# Reading an antibody interface on a Pseudomonas thioredoxin domain

The surface this antibody covers runs along a short strand and spreads onto neighboring loops and parts of two helices. It mixes charged side chains, small polar residues and hydrophobic patches. It belongs to a thioredoxin domain-containing protein from Pseudomonas, and the binder is an Fv, the paired variable domains of a heavy and a light chain.

Target sequence: MTLQSVDASTFEAVVLKSSVPVIVLFSDESKKSSKNMTSSLETAAEDQGSKIKVVNKALDKSGPIEKNPAYDVQSAPTTLFFKNGKLERTIVGFYNYSDVFKAWVDELAKA

Starting Fv: VH: EVQLVESGGNLVQPGGSLRLSCEVSGFTLSDYRMSWVRQAPGQGLEWLSIIYDEDSIFYAESVKDRFTISRPDSKNTLYLQMNSLRAEDTGTYFCARLEVEIFGGTDVWGQGTTVTVSS VL: DIQMTQSPSSLSASVGDRVTITCQASQDIFDMVNWYQQKPGKAPKLLIYGTSKLHTGVSSKFSGSGSGTHFTLTISSLQPEDIATYYCQQFLSPYRSFGGGTKVEIK

The two are predicted to dock like this:
């Protein structure tokens, strides 16, 4: 499945005000590791269904979201977990959706 | 066979600079996360820096702005450029490889190179 | 920054004893702990990753457990080849940190 895209103008509504937990991938489509992480998160989205929302944001290192001191997104891929508008976890780099990473997603998806 | 061989450790005065090298064999350097870890004499391990598979880089606060990790495309070598050296930088410096399948675990270590910072 | 507090700093035990080493994190790190063994004059060696998973070739006498902020490494039957310093390490963030180490000796 293809991940929904967000940008700086839609971030608050789609991510911060979401009624379900949101996973945000900050990506650079020119990077192999971002493509690999996209695949992992597509698998996570399929596995969790409506329990979570998974979205993609193209990395803009000078952008207002990335430069927010609370998030401080410096590289692609970087994945942020949000629940009730609060940042719960930061994951830098690519991980396969299995084992430890799957457990992190399962925990996020819990009511 | 996977090997990491560090070199470049030396005696330097405070304020001086050194460049450490880690030559790798048995794998493609750019496919792995790589790290530098040091150990002062008689002390524990201290993580210094990590470089991810596409050059995303992080530093320990103690060395930020003084040390630079790099791995140029044309070489199978990881570097640590160390500037503004201090007495507390004295120790053995290990180059280390991290494997994605073991979730950030460091599966291969070099034998280390020794840096001494004294006047 | 995530601090890892390791205890005891040293211990001495008899051959065959069960040895337990603990590590406490300054914040919830879930199960994101690795354990390393370092023999004198040698590079560290990975024993346990992800709190409880044995690295390839590591003896099953080593085991790990814990979650949240409290983690343990256990050596089920201490032998002379287990004399070493043991370190925990958190990997929740790219800014890794190690515990201070536990030096294990034979009486």
């Amino acid at each position: 499945m293809t991940l929904q895209s967000v940008d700086a103008s839609t971030f608050e509504a789609v991510v911060l005000k979401s009624s379900v937990p949101v996973i945000v991938l900050f990506s650079d489509e020119s990077k192999k590791s971002s493509k690999n992480m996209t695949s992992s998160l597509e698998t996570a989205a399929e596995d969790q269904g409506s329990k979570i929302k998974v979205v993609n944001k193209a990395l803009d290192k000078s952008g207002p979201i990335e430069k927010n001191p609370a998030y401080d997104v410096q590289s692609a891929p970087t994945t942020l977990f949000f629940k009730n508008g609060k940042l719960e976890r930061t994951i830098v780099g690519f991980y396969n959706y299995s084992d430890v990473f799957k457990a992190w997603v399962d925990e996020l998806a819990k009511a | 066979e996977v090997q990491l061989v560090e070199s470049g450790g030396n005696l330097v005065q405070p304020g001086g600079s050194l460049r450490l090298s880690c030559e790798v064999s048995g794998f493609t350097l750019s496919d792995y996360r790589m790290s530098w870890v040091r150990q002062a004499p008689g002390q524990g391990l201290e993580w210094l820096s990590i470089i991810y598979d596409e050059d995303s880089i992080f530093y320990a606060e103690s060395v930020k702005d003084r040390f630079t990790i790099s791995r140029p495309d044309s070489k199978n070598t990881l570097y640590l450029q160390m500037n503004s050296l201090r007495a507390e930088d004295t120790g053995t410096y290990f180059c280390a490889r991290l494997e994605v399948e073991i979730f950030g675990g460091t599966d291969v270590w070099g034998q280390g190179t020794t840096v001494t910072v004294s006047s | 920054d995530i601090q890892m507090t390791q205890s005891p700093s040293s211990l001495s035990a008899s051959v065959g004893d069960r040895v337990t080493i603990t590590c406490q994190a300054s914040q919830d790190i879930f199960d994101m702990v690795n354990w390393y063994q370092q023999k004198p004059g040698k590079a560290p060696k990975l024993l346990i990753y992800g709190t409880s998973k044995l690295h390839t070739g590591v003896s099953s006498k080593f085991s790990g457990s814990g979650s949240g902020t409290h983690f343990t490494l256990t050596i089920s039957s201490l032998q002379p080849e287990d004399i070493a310093t043991y370190y925990c390490q958190q990997f929740l963030s790219p800014y890794r940190s190690f515990g201070g180490g536990t030096k294990v000796e034979i009486k």

All structures and outcomes here are computed, so read each binding effect as a prediction, not a measurement. Residues are numbered sequentially along each chain, without an antibody numbering scheme. Each trial is compared with the baseline, the best design up to that point.

## Trial 1: Heavy-chain Ser56 to Asn

Problem: Can I order heavy-chain Ser56 to Asn without worrying about losing predicted binding?

Solution: No, predicted binding drops sharply. This CDR-H2 serine only grazes the target's Lys31, Ser75 and Ala76, yet with asparagine the antibody cannot be placed reliably. The larger amide may not fit beside those loops. We keep serine.

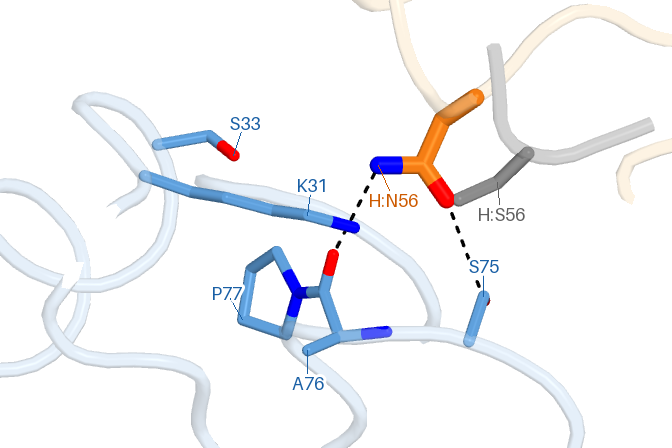
Heavy-chain Ser56 to Asn near target Lys31, Ser75 and Ala76, with the old side chain gray, the new one orange and target residues blue. The close-ups each come from a single predicted structure, whose polar contacts are dashed; only those that persist from model to model count as bonds in the text.

## Trial 2: Heavy-chain Asp53 to Ser

Problem: Up, down or flat: how does heavy-chain Asp53 to Ser affect predicted binding?

Solution: Down, by a lot. Asp53, also in CDR-H2, makes only glancing contact with target Ser33, and the serine variant has no dependable binding geometry. So light a contact does not explain so large a loss. Aspartate stays.

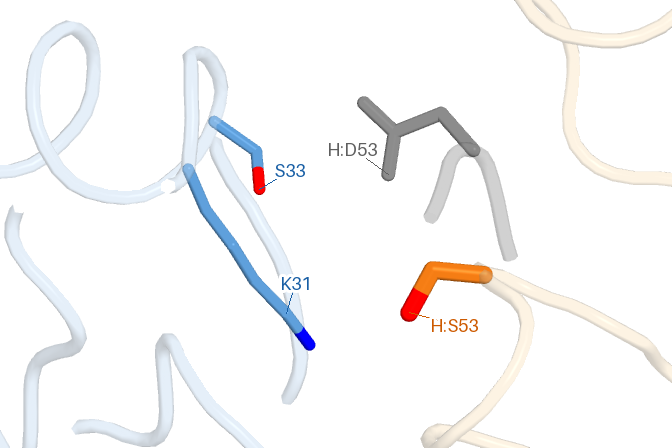
Heavy-chain Asp53 to Ser, laid onto the earlier design's pose, with target Lys31 and Ser33.

## Trial 3: Heavy-chain Glu54 to Asp

Problem: Which bin does heavy-chain Glu54 to Asp fall into: predicted stronger binder, weaker binder or no change?

Solution: A weaker binder, by prediction. This CDR-H2 glutamate rests against target Lys31 and hydrogen bonds to the backbone of Lys32 and Ser33, as well as the Ser33 side chain. With aspartate, the docking becomes uncertain. The charge is the same but the side chain is one carbon shorter, so reach probably matters. We keep glutamate.

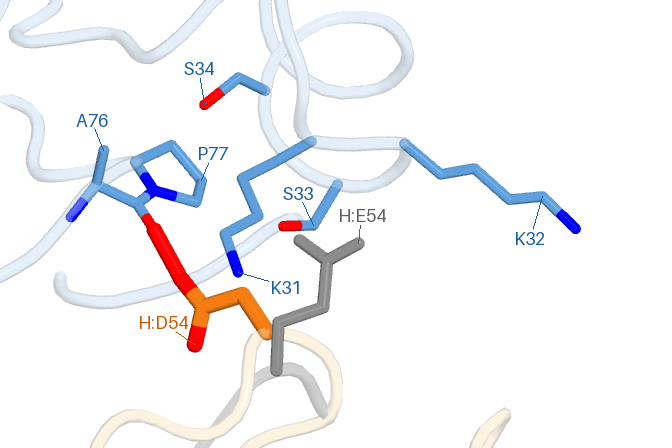
Heavy-chain Glu54 to Asp beside target Lys31, Lys32 and Ser33.

## Trial 4: Heavy-chain Tyr52 to Thr

Problem: Is heavy-chain Tyr52 to Thr safe to order, as far as predicted binding goes?

Solution: No, binding is expected to drop. The CDR-H2 tyrosine lies against target Val92 and Gly93, while the threonine variant finds no convincing position on the target. A short side chain that branches next to the backbone may fill this space poorly. Tyrosine stays.

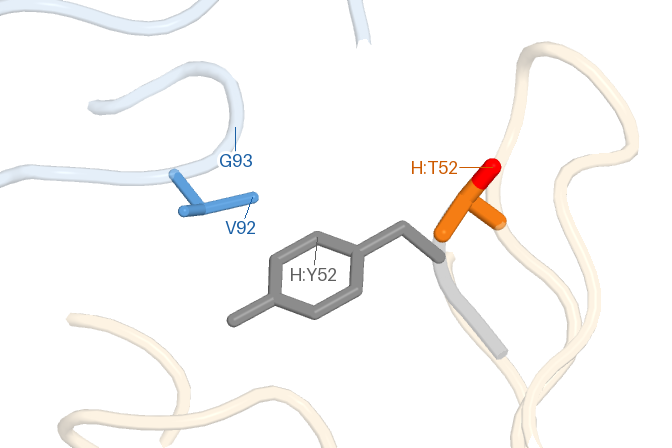
Heavy-chain Tyr52 to Thr next to target Val92 and Gly93.

## Trial 5: Heavy-chain Tyr52 to Leu

Problem: Does heavy-chain Tyr52 to Leu send predicted binding up, down or leave it flat?

Solution: It stays about flat. Leucine gives up the contacts with target Val92 and Gly93 and forms no lasting replacement, so their loss alone cannot explain the threonine result. Perhaps leucine has enough bulk to support the loop where threonine does not. With nothing gained, the baseline keeps tyrosine.

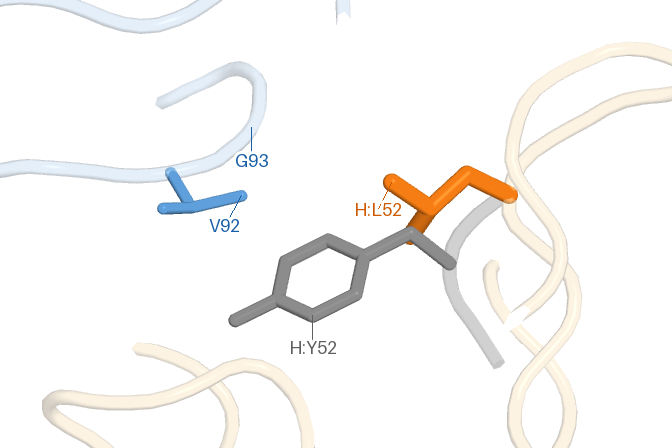
Heavy-chain Tyr52 to Leu with target Val92 and Gly93.

## Trial 6: Light-chain Met32 to Asp

Problem: Sort light-chain Met32 to Asp by its prediction: stronger binder, weaker binder or no change?

Solution: A predicted stronger binder. In CDR-L1, methionine leans on target Trp104. Aspartate instead forms a salt bridge with Arg89 on the target's strand. Pairing with that positive charge appears to be worth more than the hydrophobic contact it replaces. Asp32 joins the baseline.

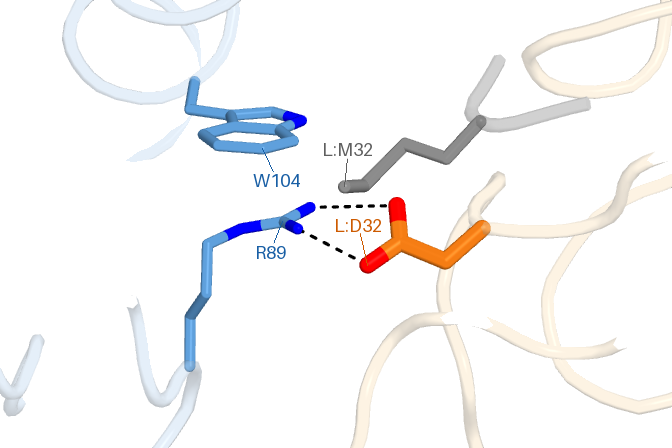
Light-chain Met32 to Asp with target Arg89 and Trp104.

## Trial 7: Light-chain Leu92 to Tyr

Problem: Can I order light-chain Leu92 to Tyr and expect binding to hold?

Solution: Yes, predicted binding improves greatly. This CDR-L3 leucine sits against target Arg89. Tyrosine preserves that contact and adds a hydrogen bond to the backbone of target Glu88. A flat ring suits the long arginine side chain, and the hydroxyl offers a polar group that leucine lacks, which together may explain the gain. Tyr92 is carried forward alongside Asp32.

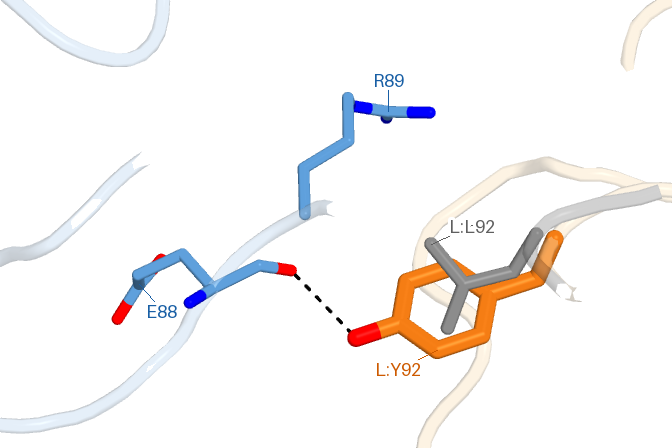
Light-chain Leu92 to Tyr beside target Glu88 and Arg89.

## Trial 8: Heavy-chain Glu54 to Asp

Problem: On the updated baseline, is predicted binding up, down or flat for heavy-chain Glu54 to Asp?

Solution: Down, and steeply. Glu54 now hydrogen bonds to both the backbone and side chain of target Ser33. Shortening it once more leaves the complex poorly defined, consistent with a carboxylate that needs its full reach. Glutamate remains.

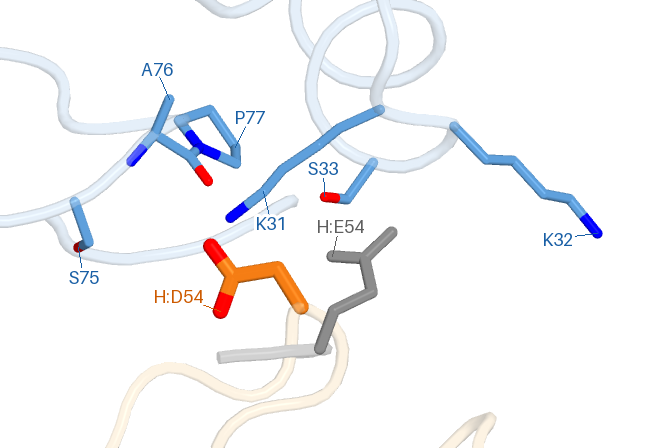
Heavy-chain Glu54 to Asp near target Lys31, Lys32 and Ser33.

## Trial 9: Heavy-chain Ser56 to Asn

Problem: With the current light chain, is heavy-chain Ser56 to Asn a predicted stronger binder, weaker binder or no change?

Solution: A much weaker binder is predicted. Ser56 now hydrogen bonds to target Ser75, and the asparagine variant fails to settle into a clear arrangement. Asparagine can make hydrogen bonds too, so size or geometry is the likelier problem. We keep serine.

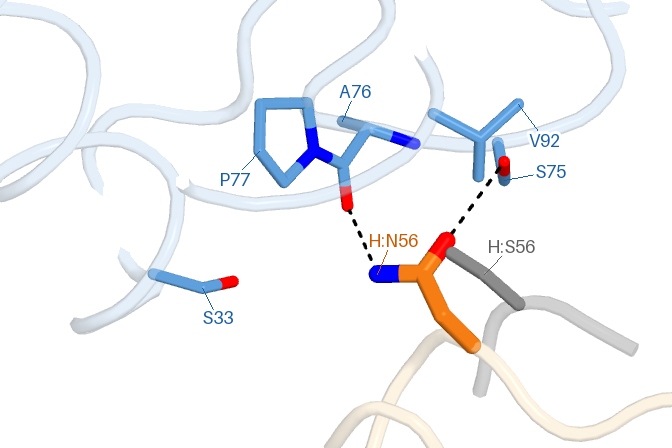
Heavy-chain Ser56 to Asn with target Ser75, Ala76 and Pro77.

## Trial 10: Heavy-chain Ser56 to Asn and light-chain Phe91 to Tyr

Problem: Do the predictions let me order heavy-chain Ser56 to Asn with light-chain Phe91 to Tyr without fear of losing binding?

Solution: No, expected binding falls a long way. In the baseline, Ser56 bonds to target Ser75 and Phe91, in CDR-L3, brushes target Trp104. The double variant cannot be docked with any certainty. Asn56 is already very costly alone, so this says little about Tyr91. Neither is kept.

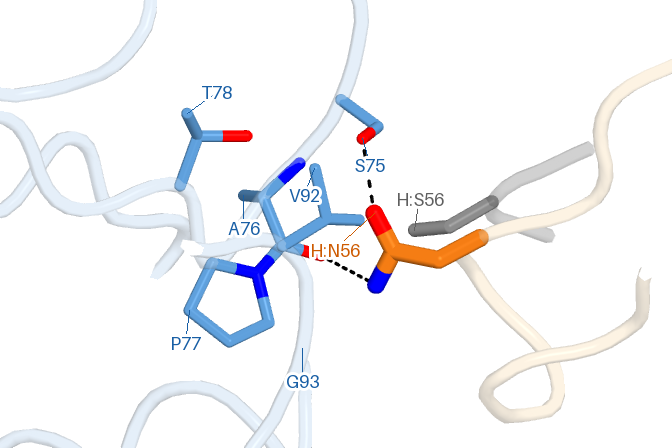
Heavy-chain Ser56 to Asn near target Ser75, Ala76 and Val92.

## Trial 11: Heavy-chain Arg33 to Pro

Problem: Up, down or flat: what is the predicted effect of heavy-chain Arg33 to Pro?

Solution: Far down. This CDR-H1 arginine hydrogen bonds to the backbone of target Phe94, and both bonds to and lies along target Tyr95. Proline has neither the length nor the hydrogen bond donors, and holds no stable contact.

The antibody shifts, and light-chain Tyr95 loses its hydrogen bond to target Gln74. New contacts appear, including a salt bridge from heavy-chain Asp31 to target Lys32, but they apparently cannot make up for the arginine, which stays.

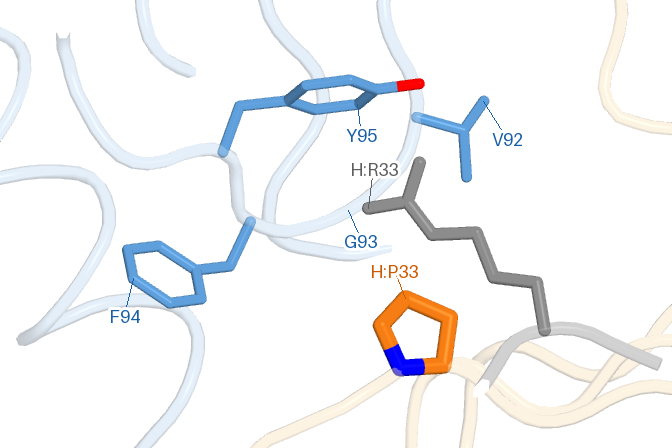
Heavy-chain Arg33 to Pro beside target Phe94 and Tyr95.

## Trial 12: Heavy-chain Asp53 to Ser

Problem: On this baseline, how is heavy-chain Asp53 to Ser predicted to sort: stronger binder, weaker binder or no change?

Solution: A far weaker binder in the prediction. Here Asp53 nestles against target Ser33 and Gly93 and hydrogen bonds to the backbone of Phe94. With serine, no trustworthy placement emerges. A carboxylate is a good partner for a backbone NH, and the shorter, neutral serine probably cannot substitute. This role may also account for the loss in trial 2. Aspartate is retained.

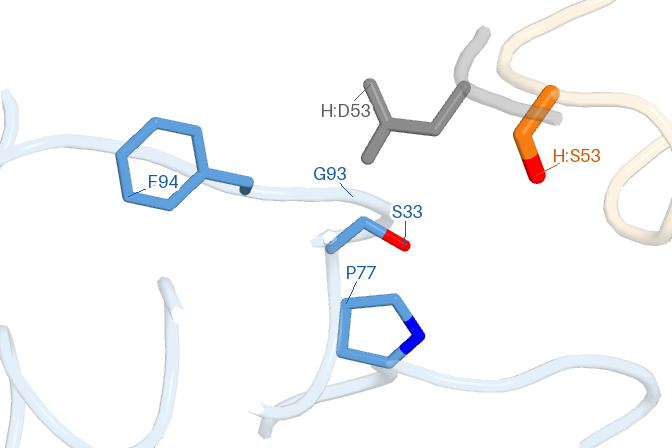
Heavy-chain Asp53 to Ser with target Ser33, Gly93 and Phe94.

## Trial 13: Light-chain Asp32 to Gln

Problem: Can I order light-chain Asp32 to Gln without putting predicted binding at risk?

Solution: No, predicted binding drops heavily. Glutamine trades the salt bridge with target Arg89 for a hydrogen bond to the backbone of Thr90 and contact with Trp104.

The antibody also moves. CDR-H3 gains contacts with target Tyr95 and Asn96, while heavy-chain Ser56 loses its bond to target Ser75, and heavy-chain Arg33 and Phe58 lose some packing. The salt bridge may therefore help position the whole Fv. Aspartate stays.

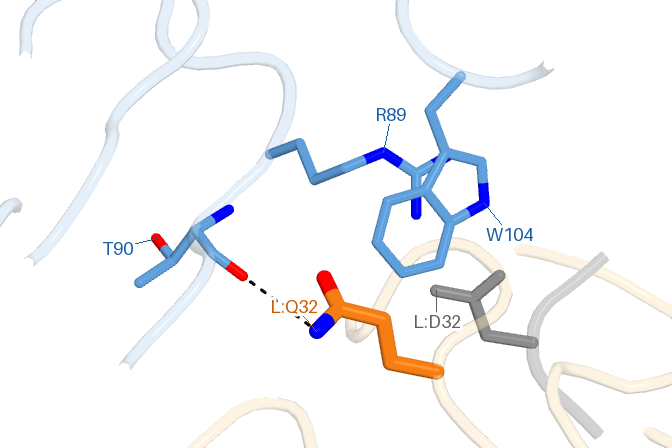
Light-chain Asp32 to Gln with target Arg89, Thr90 and Trp104.

## Trial 14: Light-chain Asp32 to Asn

Problem: Is predicted binding up, down or flat with light-chain Asp32 to Asn?

Solution: Sharply down. Asparagine has nearly the shape of aspartate but no charge to pair with target Arg89, and the modeled complex becomes unreliable. Methionine, glutamine and asparagine all trail aspartate here, which points to negative charge as the useful feature. We keep Asp32.

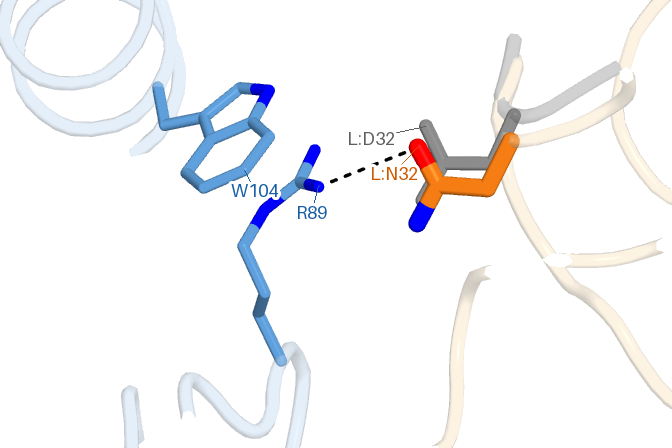
Light-chain Asp32 to Asn near target Arg89 and Trp104.

## Trial 15: Light-chain Phe30 to Leu

Problem: Place light-chain Phe30 to Leu in a bin: predicted stronger binder, weaker binder or no change?

Solution: Essentially no change is predicted. The CDR-L1 phenylalanine rests on target Glu88, whereas leucine only skims Glu88 and Arg89. A hydrophobic ring seems to contribute little beside these charged residues. The baseline stays as it is.

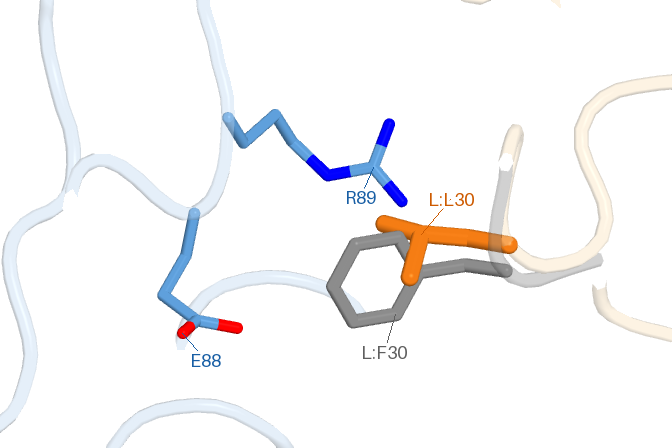
Light-chain Phe30 to Leu beside target Glu88 and Arg89.

## Trial 16: Heavy-chain Ser56 to Asn and Glu101 to Ser

Problem: Can I order heavy-chain Ser56 to Asn with heavy-chain Glu101 to Ser and expect to lose no binding?

Solution: No, a large drop is predicted. Glu101, in CDR-H3, sits near the like-charged target Asp99, so serine could in principle relieve some repulsion. But the pair also replaces Ser56, the partner of target Ser75, and yields no credible docking. Asn56 could account for the whole loss, leaving Ser101 unresolved. Both are set aside.

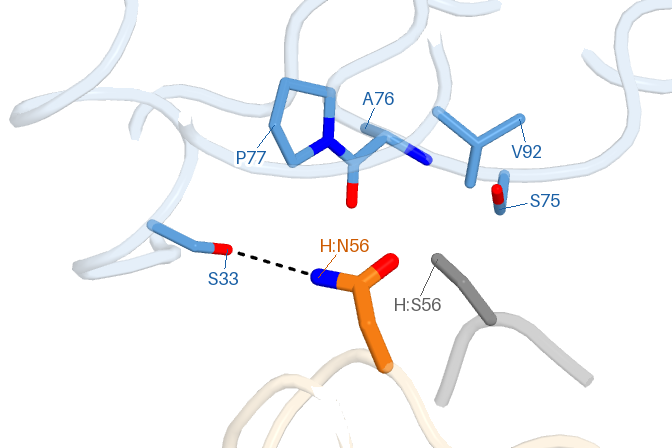
Heavy-chain Ser56 to Asn with target Ser33, Ser75 and Ala76.

## Trial 17: Heavy-chain Gly104 to Leu and light-chain Phe30 to Lys

Problem: Up, down or flat: where does predicted binding go with heavy-chain Gly104 to Leu plus light-chain Phe30 to Lys?

Solution: Up. In CDR-H3, Gly104 has no consistent contact, and leucine just reaches target Tyr95. On the light chain, lysine replaces the ring lying on target Glu88 with a salt bridge to it. That charge pairing is a plausible source of the gain, but neither change is tested alone, so the credit cannot be divided. Both are carried forward.

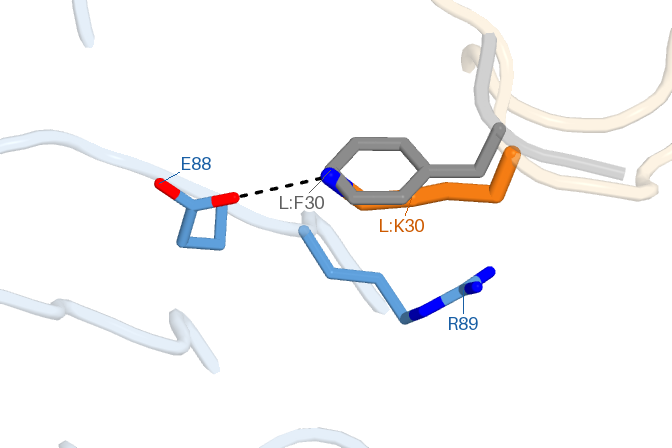
Light-chain Phe30 to Lys with target Glu88 and Arg89.

## The resulting design

The best design carries light-chain Phe30 to Lys, Met32 to Asp and Leu92 to Tyr, plus heavy-chain Gly104 to Leu. It is predicted to bind far better than the starting Fv, and its interface is modeled with confidence.

Final Fv: VH: EVQLVESGGNLVQPGGSLRLSCEVSGFTLSDYRMSWVRQAPGQGLEWLSIIYDEDSIFYAESVKDRFTISRPDSKNTLYLQMNSLRAEDTGTYFCARLEVEIFLGTDVWGQGTTVTVSS VL: DIQMTQSPSSLSASVGDRVTITCQASQDIKDDVNWYQQKPGKAPKLLIYGTSKLHTGVSSKFSGSGSGTHFTLTISSLQPEDIATYYCQQFYSPYRSFGGGTKVEIK

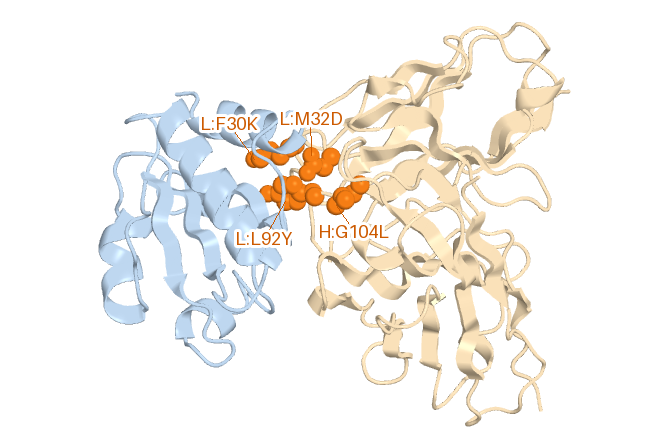
The final complex, with the target pale blue, the binder pale orange and the side chains that differ from the start as orange spheres.

## What this target wants from a binder

Along the target's strand, the predictions favor matched charges: aspartate at light-chain 32 for Arg89 and, less certainly, lysine at light-chain 30 for Glu88. They strongly favor tyrosine at light-chain 92, which bonds to the backbone of target Glu88.

On the heavy chain, they favor polar side chains with the right reach. Arg33 and Asp53 hold the backbone of target Phe94, Arg33 also engages target Tyr95, Glu54 reaches target Ser33, and the small Ser56 meets target Ser75.

Hydrophobic contacts complete the modeled interface. Heavy-chain Tyr52 and Phe58 and light-chain Pro94 gather around target Val92, and heavy-chain Phe103 covers target Val100. Of these, only position 52 is varied, and it tolerates leucine but not threonine.

The predictions argue against a neutral residue at light-chain 32, proline at heavy-chain 33, shorter side chains at heavy-chain 53 and 54, and asparagine at heavy-chain 56. On this surface, even a swap as mild as Glu to Asp or Asp to Asn can carry a large predicted cost.